Researcher: Our nanobody covers a patch of strands and loops on a DUF3471 domain-containing protein from Bacteroidota, with residues numbered sequentially along each chain.

The target is: MQKYAGMYDLGGTPIKIFIKENKTLFAFVPGQPEYELVPVEKDKFSIKVLNGYSLKFEVNADGKVSEVMFVQPNGNFKAKKN

The starting binder is: EVQLVESGGGLVQPGGSLRLSCAASGSTSSTYLMAWYRQAPGKGRELVAGIQRSGITNYADSVKGRFTISRDNAKNTLYLQMNSLRPEDTAVYYCAFMKPSPRNPLGIWYWGQGTLVTVSS

Modelled complex:
């Protein structure tokens, strides 16, 4: 859970993945509301309000997260962890 | 652009009901999600309920079973039926529409001005 939290960068756009009370992950993209993330499988989360939208985290051999991919109906968007 | 105007807020006793409406105008044909958010004093804005263009709905756990989101696409109107209201539901309720963005993850969001709901004895 904590390994996913942090700041990510998509072409200069900062994206924050953070943990709220009760161990729930959220995503924040500037100008948008906070998005609650729901675990669906290892390293993969769905977005509670947006069916068909998910985040897939890339984990290195050392167990650290290197990037997140937004998987959504209009394409994929990759952000690298800072 | 999308313009959203909420109505239907007011003062109601615990256990009561209210129905919120959101009239939308402008470029609404590409809307992916229509949703209600709320903001209580001293708190951040939180999701209450959403309905996608496909008809799939989602609810915050705190309102599930008590609130019902619905829409009338012909009238470009979004509704929230709120039953069994509790003092904790007191907040400004905002209508929101989201369109997908080809350049950014997730989407572009449009917001109404908000309508106040007060649940109090």
């Amino acid at each position: 859970m904590q390994k996913y939290a942090g700041m990510y960068d998509l072409g200069g756009t900062p994206i924050k993945i953070f943990i709220k009370e009760n161990k729930t992950l959220f995503a924040f993209v500037p100008g948008q509301p906070e998005y609650e993330l729901v675990p669906v499988e290892k390293d993969k989360f769905s977005i509670k309000v947006l069916n068909g939208y998910s985040l897939k985290f890339e984990v290195n051999a050392d167990g650290k997260v290197s990037e997140v991919m937004f998987v959504q109906p209009n394409g994929n968007f990759k952000a690298k962890k800072n | 652009e999308v313009q959203l105007v909420e109505s239907g807020g007011g003062l109601v006793q615990p256990g009561g009901s209210l129905r919120l409406s959101c009239a939308a105008s402008g470029s609404t044909s590409s809307t992916y999600l229509m949703a209600w958010y709320r903001q209580a004093p001293g708190k951040g804005r939180e999701l209450v309920a959403g309905i996608q263009r496909s008809g799939i709905t989602n609810y915050a756990d705190s309102v599930k079973g008590r609130f019902t989101i619905s829409r009338d696409n012909a009238k470009n109107t979004l509704y929230l039926q709120m039953n069994s209201l509790r003092p904790e539901d007191t907040a400004v309720y905002y209508c929101a529409f989201m369109k997908p963005s080809p350049r950014n993850p997730l989407g572009i969001w449009y917001w109404g001005q908000g309508t106040l709901v007060t649940v109090s004895s």

Modeller: Every structure and outcome here is a prediction, with no binding measurements behind it.

Researcher: The first step changes the binder's CDR2: Ile56 to Val and Asn58 to Lys.

Modeller: It ranks worse. Val56 still rests against target Asn51, while Lys58 only grazes that loop. Its charge may be unwelcome near target Lys48, but neither replacement is isolated.

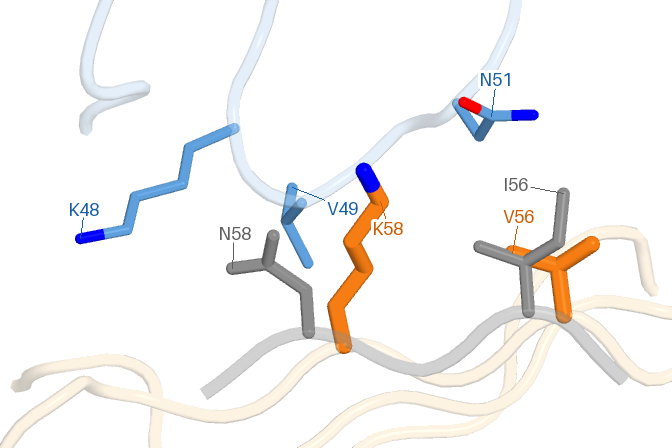
Ile56 to Val and Asn58 to Lys by target Lys48, Val49 and Asn51, with old side chains gray, new ones orange and target residues blue. In every panel, a dashed line is a polar contact in that particular model; only those that persist from model to model count as bonds in the text.

Researcher: What about Asn104 to Asp with Leu106 to Arg, in CDR3?

Modeller: That comes out far behind, with no reliable pose. Asn104 is peripheral, but Leu106 nestles among target Tyr35, Ile47, Tyr53 and Phe70, a greasy strand surface that probably tolerates charge poorly.

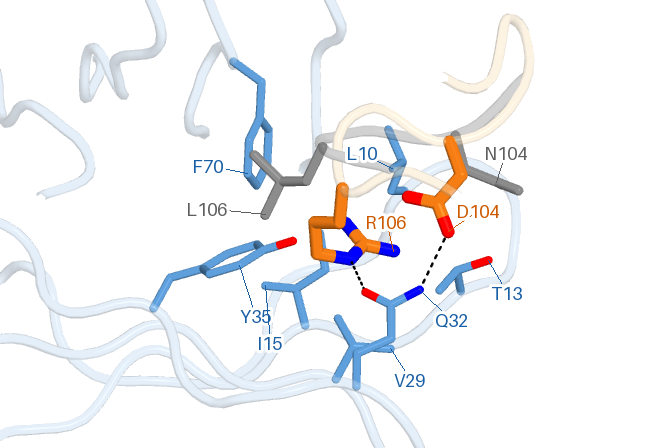
Asn104 to Asp and Leu106 to Arg near target Thr13, Tyr35 and Phe70.

Researcher: Leu33 to Tyr, in CDR1?

Modeller: A predicted loss. Both side chains lie against target Val49 and Leu50, and binder Gln52 adds a hydrogen bond to Val49's backbone, so the contacts leave the loss unexplained.

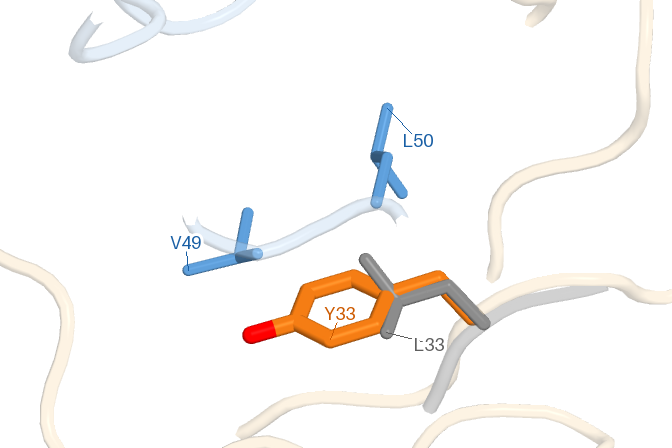
Leu33 to Tyr beside target Val49 and Leu50.

Researcher: Gln52 to Glu in CDR2, with Asn104 to Tyr?

Modeller: The ranking is essentially unchanged. Glu52 keeps the hydrogen bond to target Asn51's backbone but stops leaning on Leu50. Tyr104, like asparagine, only brushes the target.

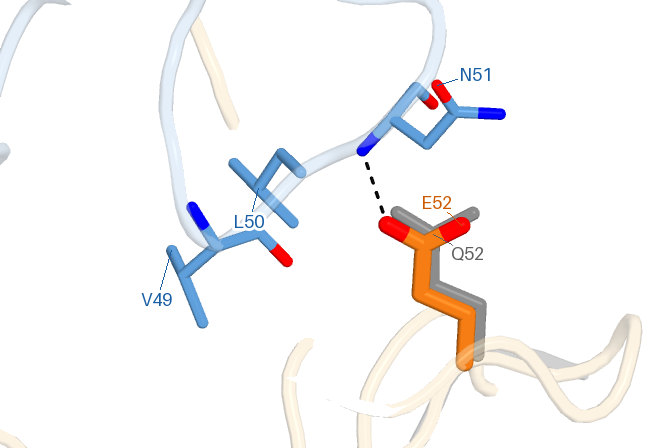
Gln52 to Glu by target Val49, Leu50 and Asn51.

Researcher: Gly107 to Ala, in CDR3?

Modeller: A large predicted loss. The backbone still bonds to target Gln32, but binder Trp109 loses its hydrogen bond to that residue, and binder Pro105 leaves target Phe77. Even a methyl group may crowd the loop or restrict its shape.

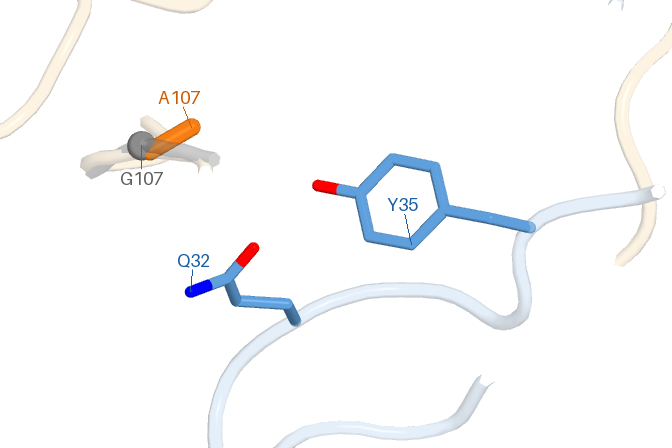
Gly107 to Ala near target Gln32 and Tyr35.

Researcher: Leu106 to Thr together with Gly107 to Asn?

Modeller: This ranks far worse. Thr106 abandons the hydrophobic patch and the backbone bond to target Gln72. Asn107 hydrogen-bonds to target Gln32 and Tyr35, but binder Pro105 and Trp109 lose their bonds to Gln32. The new polar contacts apparently cannot compensate for a displaced loop.

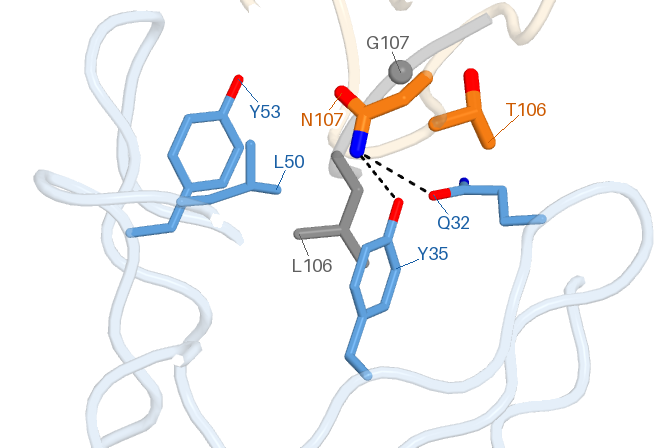
Leu106 to Thr and Gly107 to Asn near target Gln32, Tyr35 and Tyr53, with the old binder laid onto the new pose.

Researcher: Asn104 to Ala with Pro105 to Ser?

Modeller: The pair falls behind. Ser105 retains the backbone bond to target Gln32 but loses proline's packing against Leu10, Phe70 and Phe77. That nonpolar ring is the likelier thing missed, since Ala104 stays marginal.

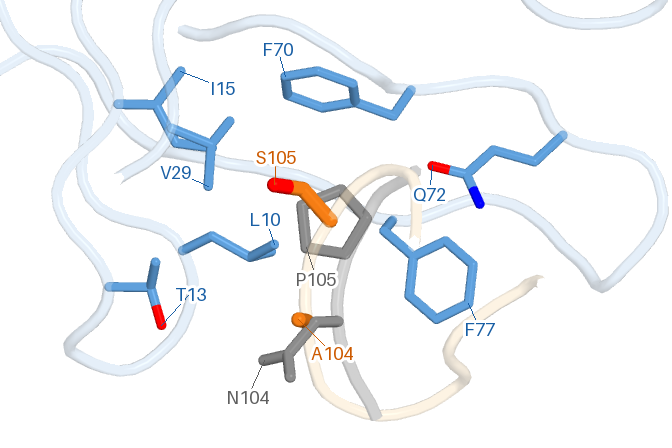
Asn104 to Ala and Pro105 to Ser near target Leu10, Phe70 and Phe77.

Researcher: Gln52 to Thr alone?

Modeller: It comes out level. Threonine gives up packing on target Leu50 and Asn51 while still hydrogen-bonding to Asn51, suggesting that packing is dispensable.

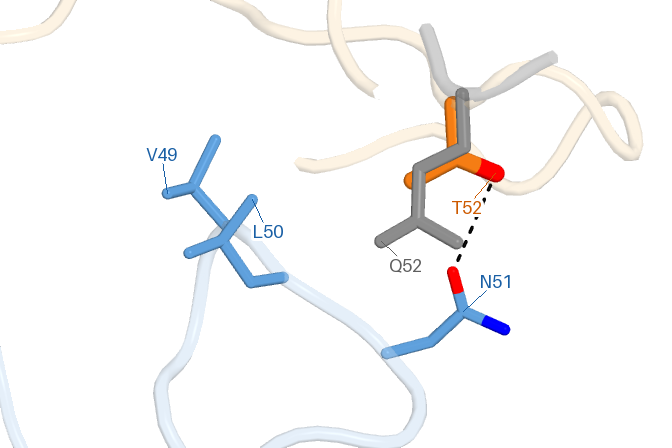
Gln52 to Thr beside target Leu50 and Asn51.

Researcher: And Gln52 to Thr with Met98 to Trp, in CDR3?

Modeller: That ranks worse. Trp98 extends methionine's contact with target Leu50 to Tyr53, but binder Tyr32 loses both, plus its bond to Asn51's backbone. Thr52, now just skimming Asn51, was neutral alone, so the bulky indole probably displaces Tyr32.

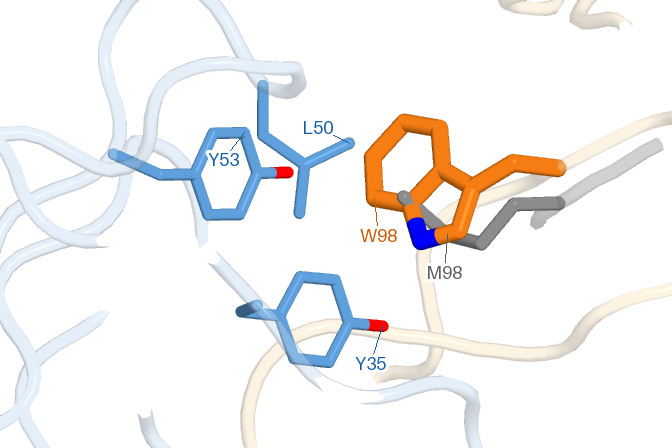
Met98 to Trp near target Tyr35, Leu50 and Tyr53.

Researcher: Asn58 to Phe with Leu106 to His?

Modeller: The predicted loss is large, and no dependable pose emerges. Asn58 has little contact to lose, so I suspect the polar histidine is a poor match for leucine's hydrophobic seat.

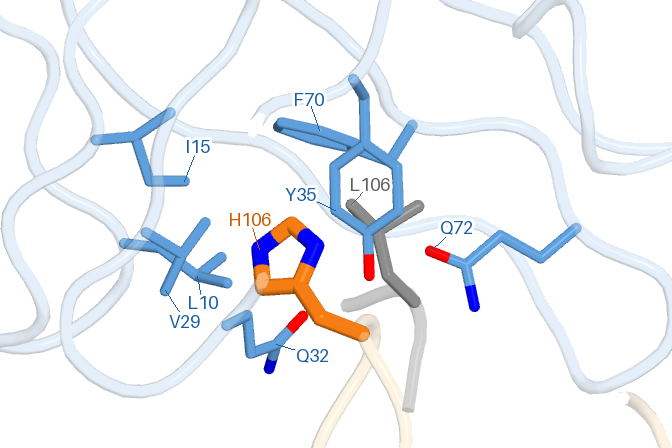
Leu106 to His near target Tyr35, Phe70 and Gln72.

Researcher: Gln52 to Met, plus Trp109 to Ile in CDR3?

Modeller: Far behind, again without a trustworthy pose. Trp109 covers target Gln32, Pro33 and Tyr35, hydrogen-bonding to Gln32 and Tyr35. Isoleucine has neither the broad ring nor a side-chain donor, which plausibly explains the loss, though Met52 may contribute.

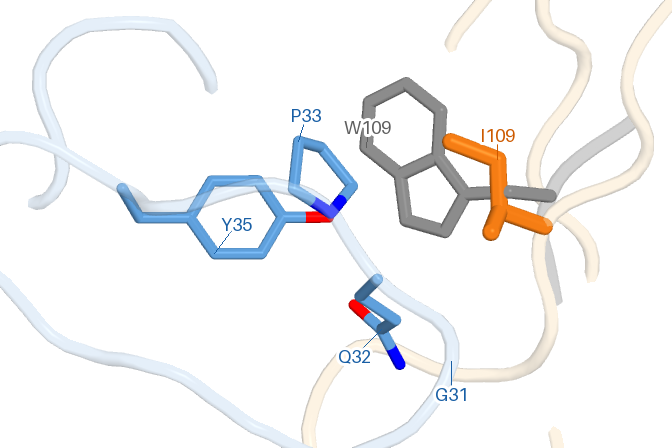
Trp109 to Ile by target Gln32, Pro33 and Tyr35.

Researcher: Ile56 to Ser with Asn104 to Lys?

Modeller: The prediction hardly moves. Ser56 trades packing on target Asn51 for a hydrogen bond to it, and Lys104 remains at the fringe, where its charge seems tolerated.

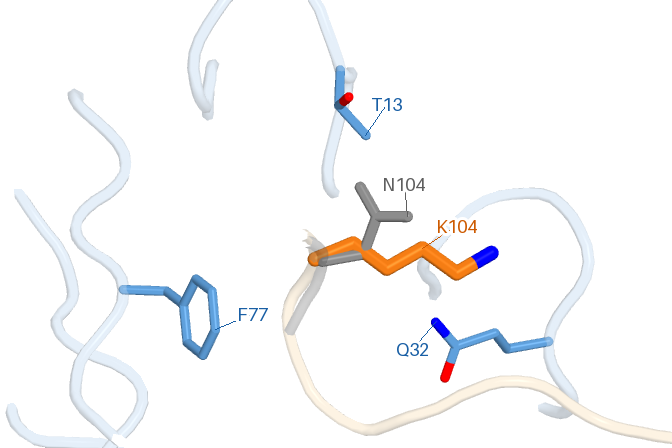
Asn104 to Lys near target Thr13, Gln32 and Phe77.

Researcher: Asn104 to Gly?

Modeller: It ranks better and becomes the working design. Glycine itself makes little contact, but binder Pro105 shifts from target Phe77 to Ile15, and binder Trp109 drops its bond to target Gln32. The loop may settle more comfortably, though the contacts don't establish why.

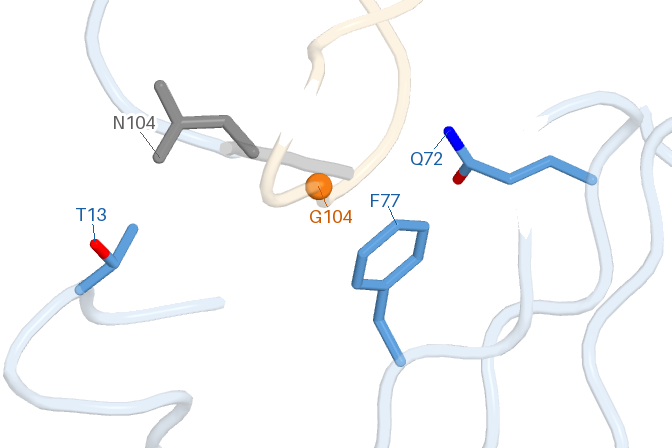
Asn104 to Gly near target Thr13, Gln72 and Phe77.

Researcher: From there, Gln52 to Glu and Gly104 to Lys?

Modeller: A predicted loss, so Gly104 stays. Glu52 again holds target Asn51 but releases Leu50. With Lys104 at the fringe, binder Pro105 leaves target Ile15 and binder Trp109 regains its Gln32 bond, so the pair may simply undo the previous adjustment.

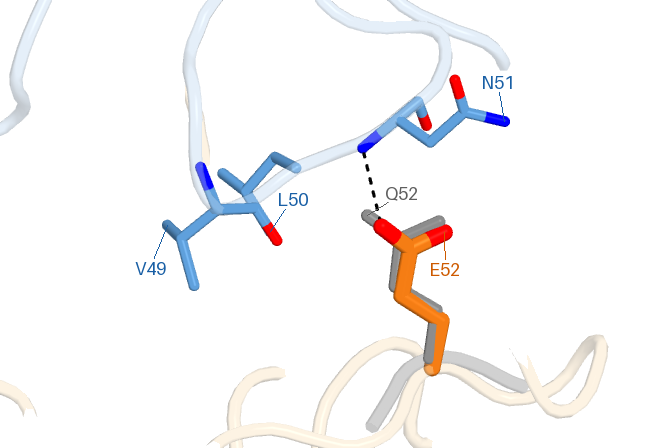
Gln52 to Glu beside target Val49, Leu50 and Asn51.

Researcher: Gly107 to Ser?

Modeller: It comes out far behind. Serine keeps the backbone bond to target Gln32 and adds a hydrogen bond to Tyr53, yet binder Leu106 slips off target Ile47. As with alanine, a side chain here seems to disturb its neighbors.

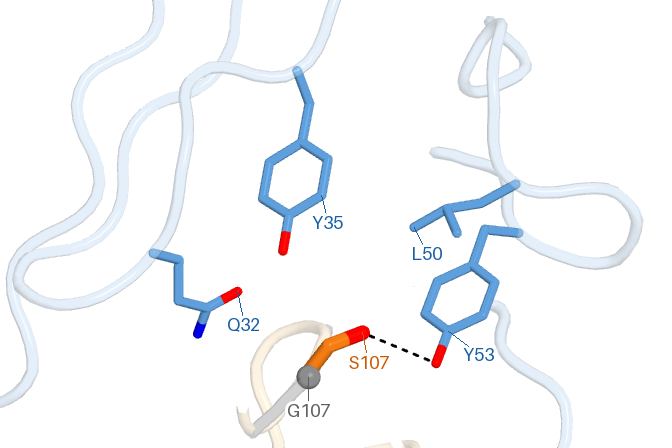
Gly107 to Ser near target Gln32, Tyr35 and Tyr53.

Researcher: Ile56 to Ser with Leu106 to Val?

Modeller: A predicted gain, and both carry forward. Val106 no longer reaches target Ile47 but keeps Tyr35, Tyr53, Phe70 and the Gln72 backbone bond, so a smaller hydrophobe appears to fit. Ser56 only grazes target Asn51, binder Gln52 gains a bond to target Val49's backbone, and binder Pro105 loses target Ile15. Neither replacement can take sole credit.

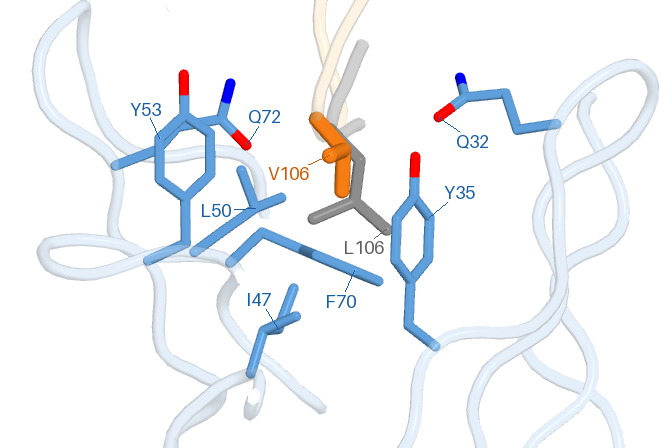
Leu106 to Val among target Tyr35, Ile47, Tyr53 and Phe70.

Researcher: Leu33 to Tyr with Gly104 to Ile?

Modeller: This comes out ahead, and both join the working design. Tyr33 covers target Val49 and Leu50 as leucine did, while Ile104 lightly touches target Gln32 and Phe77. The contacts offer no clear reason. Tyr33 alone ranked worse earlier, so either its context matters or Ile104 outweighs it.

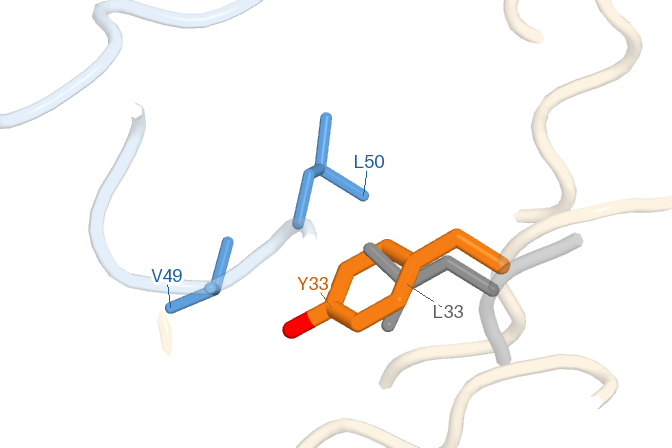
Leu33 to Tyr against target Val49 and Leu50.

Researcher: Gln52 to Leu, with Arg103 to Phe in CDR3?

Modeller: They rank about the same and are not kept. Leu52 preserves packing on target Leu50 and Asn51 but loses the bonds to the Val49 and Asn51 backbones, and binder Tyr32 leaves Leu50. Phe103, like arginine, merely skirts target Phe77. Those hydrogen bonds appear optional.

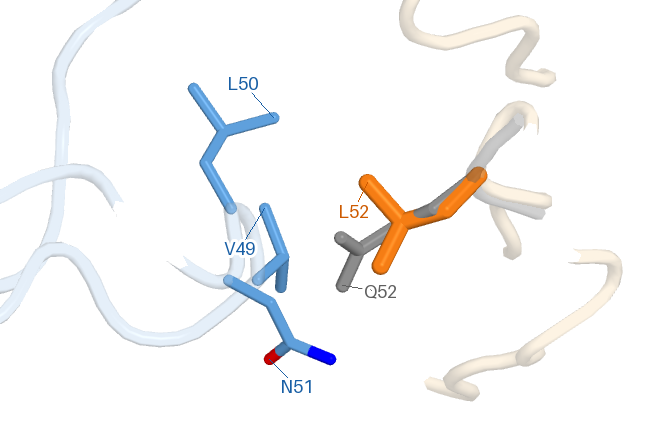
Gln52 to Leu by target Val49, Leu50 and Asn51.

Researcher: Which design is best overall?

Modeller: The one carrying Tyr33, Ser56, Ile104 and Val106, which ranks far better than the start and has a confidently predicted interface.

Its sequence is: EVQLVESGGGLVQPGGSLRLSCAASGSTSSTYYMAWYRQAPGKGRELVAGIQRSGSTNYADSVKGRFTISRDNAKNTLYLQMNSLRPEDTAVYYCAFMKPSPRIPVGIWYWGQGTLVTVSS

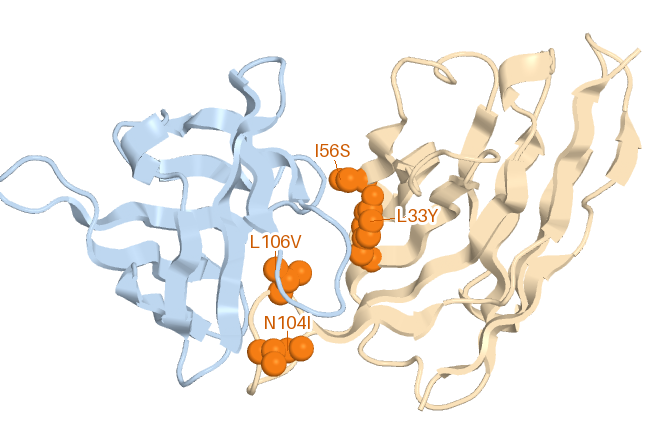
The final complex, with the target pale blue, the binder pale orange and side chains changed from the start as orange spheres.

Researcher: What does this target want from a binder?

Modeller: The predictions favor a CDR3 that lays nonpolar side chains on the target's strands: Pro105 against Leu10, Phe70 and Phe77, and valine or leucine at 106 against Tyr35, Tyr53 and Phe70. They favor glycine at 107, its backbone bonded to target Gln32, and tryptophan at 109, spanning target Gln32, Pro33 and Tyr35. Binder Tyr37 and Trp111 add framework rings against target Pro33, while binder Tyr32, Tyr33 and Met98 gather around target Leu50.

Binder positions 52, 56 and 104 allow more variety, depending on context. The predictions argue against any side chain at 107, polar or charged residues at 106, extra bulk at 98, and surrendering the rings at 105 and 109, although only the glycine preference rests on single replacements.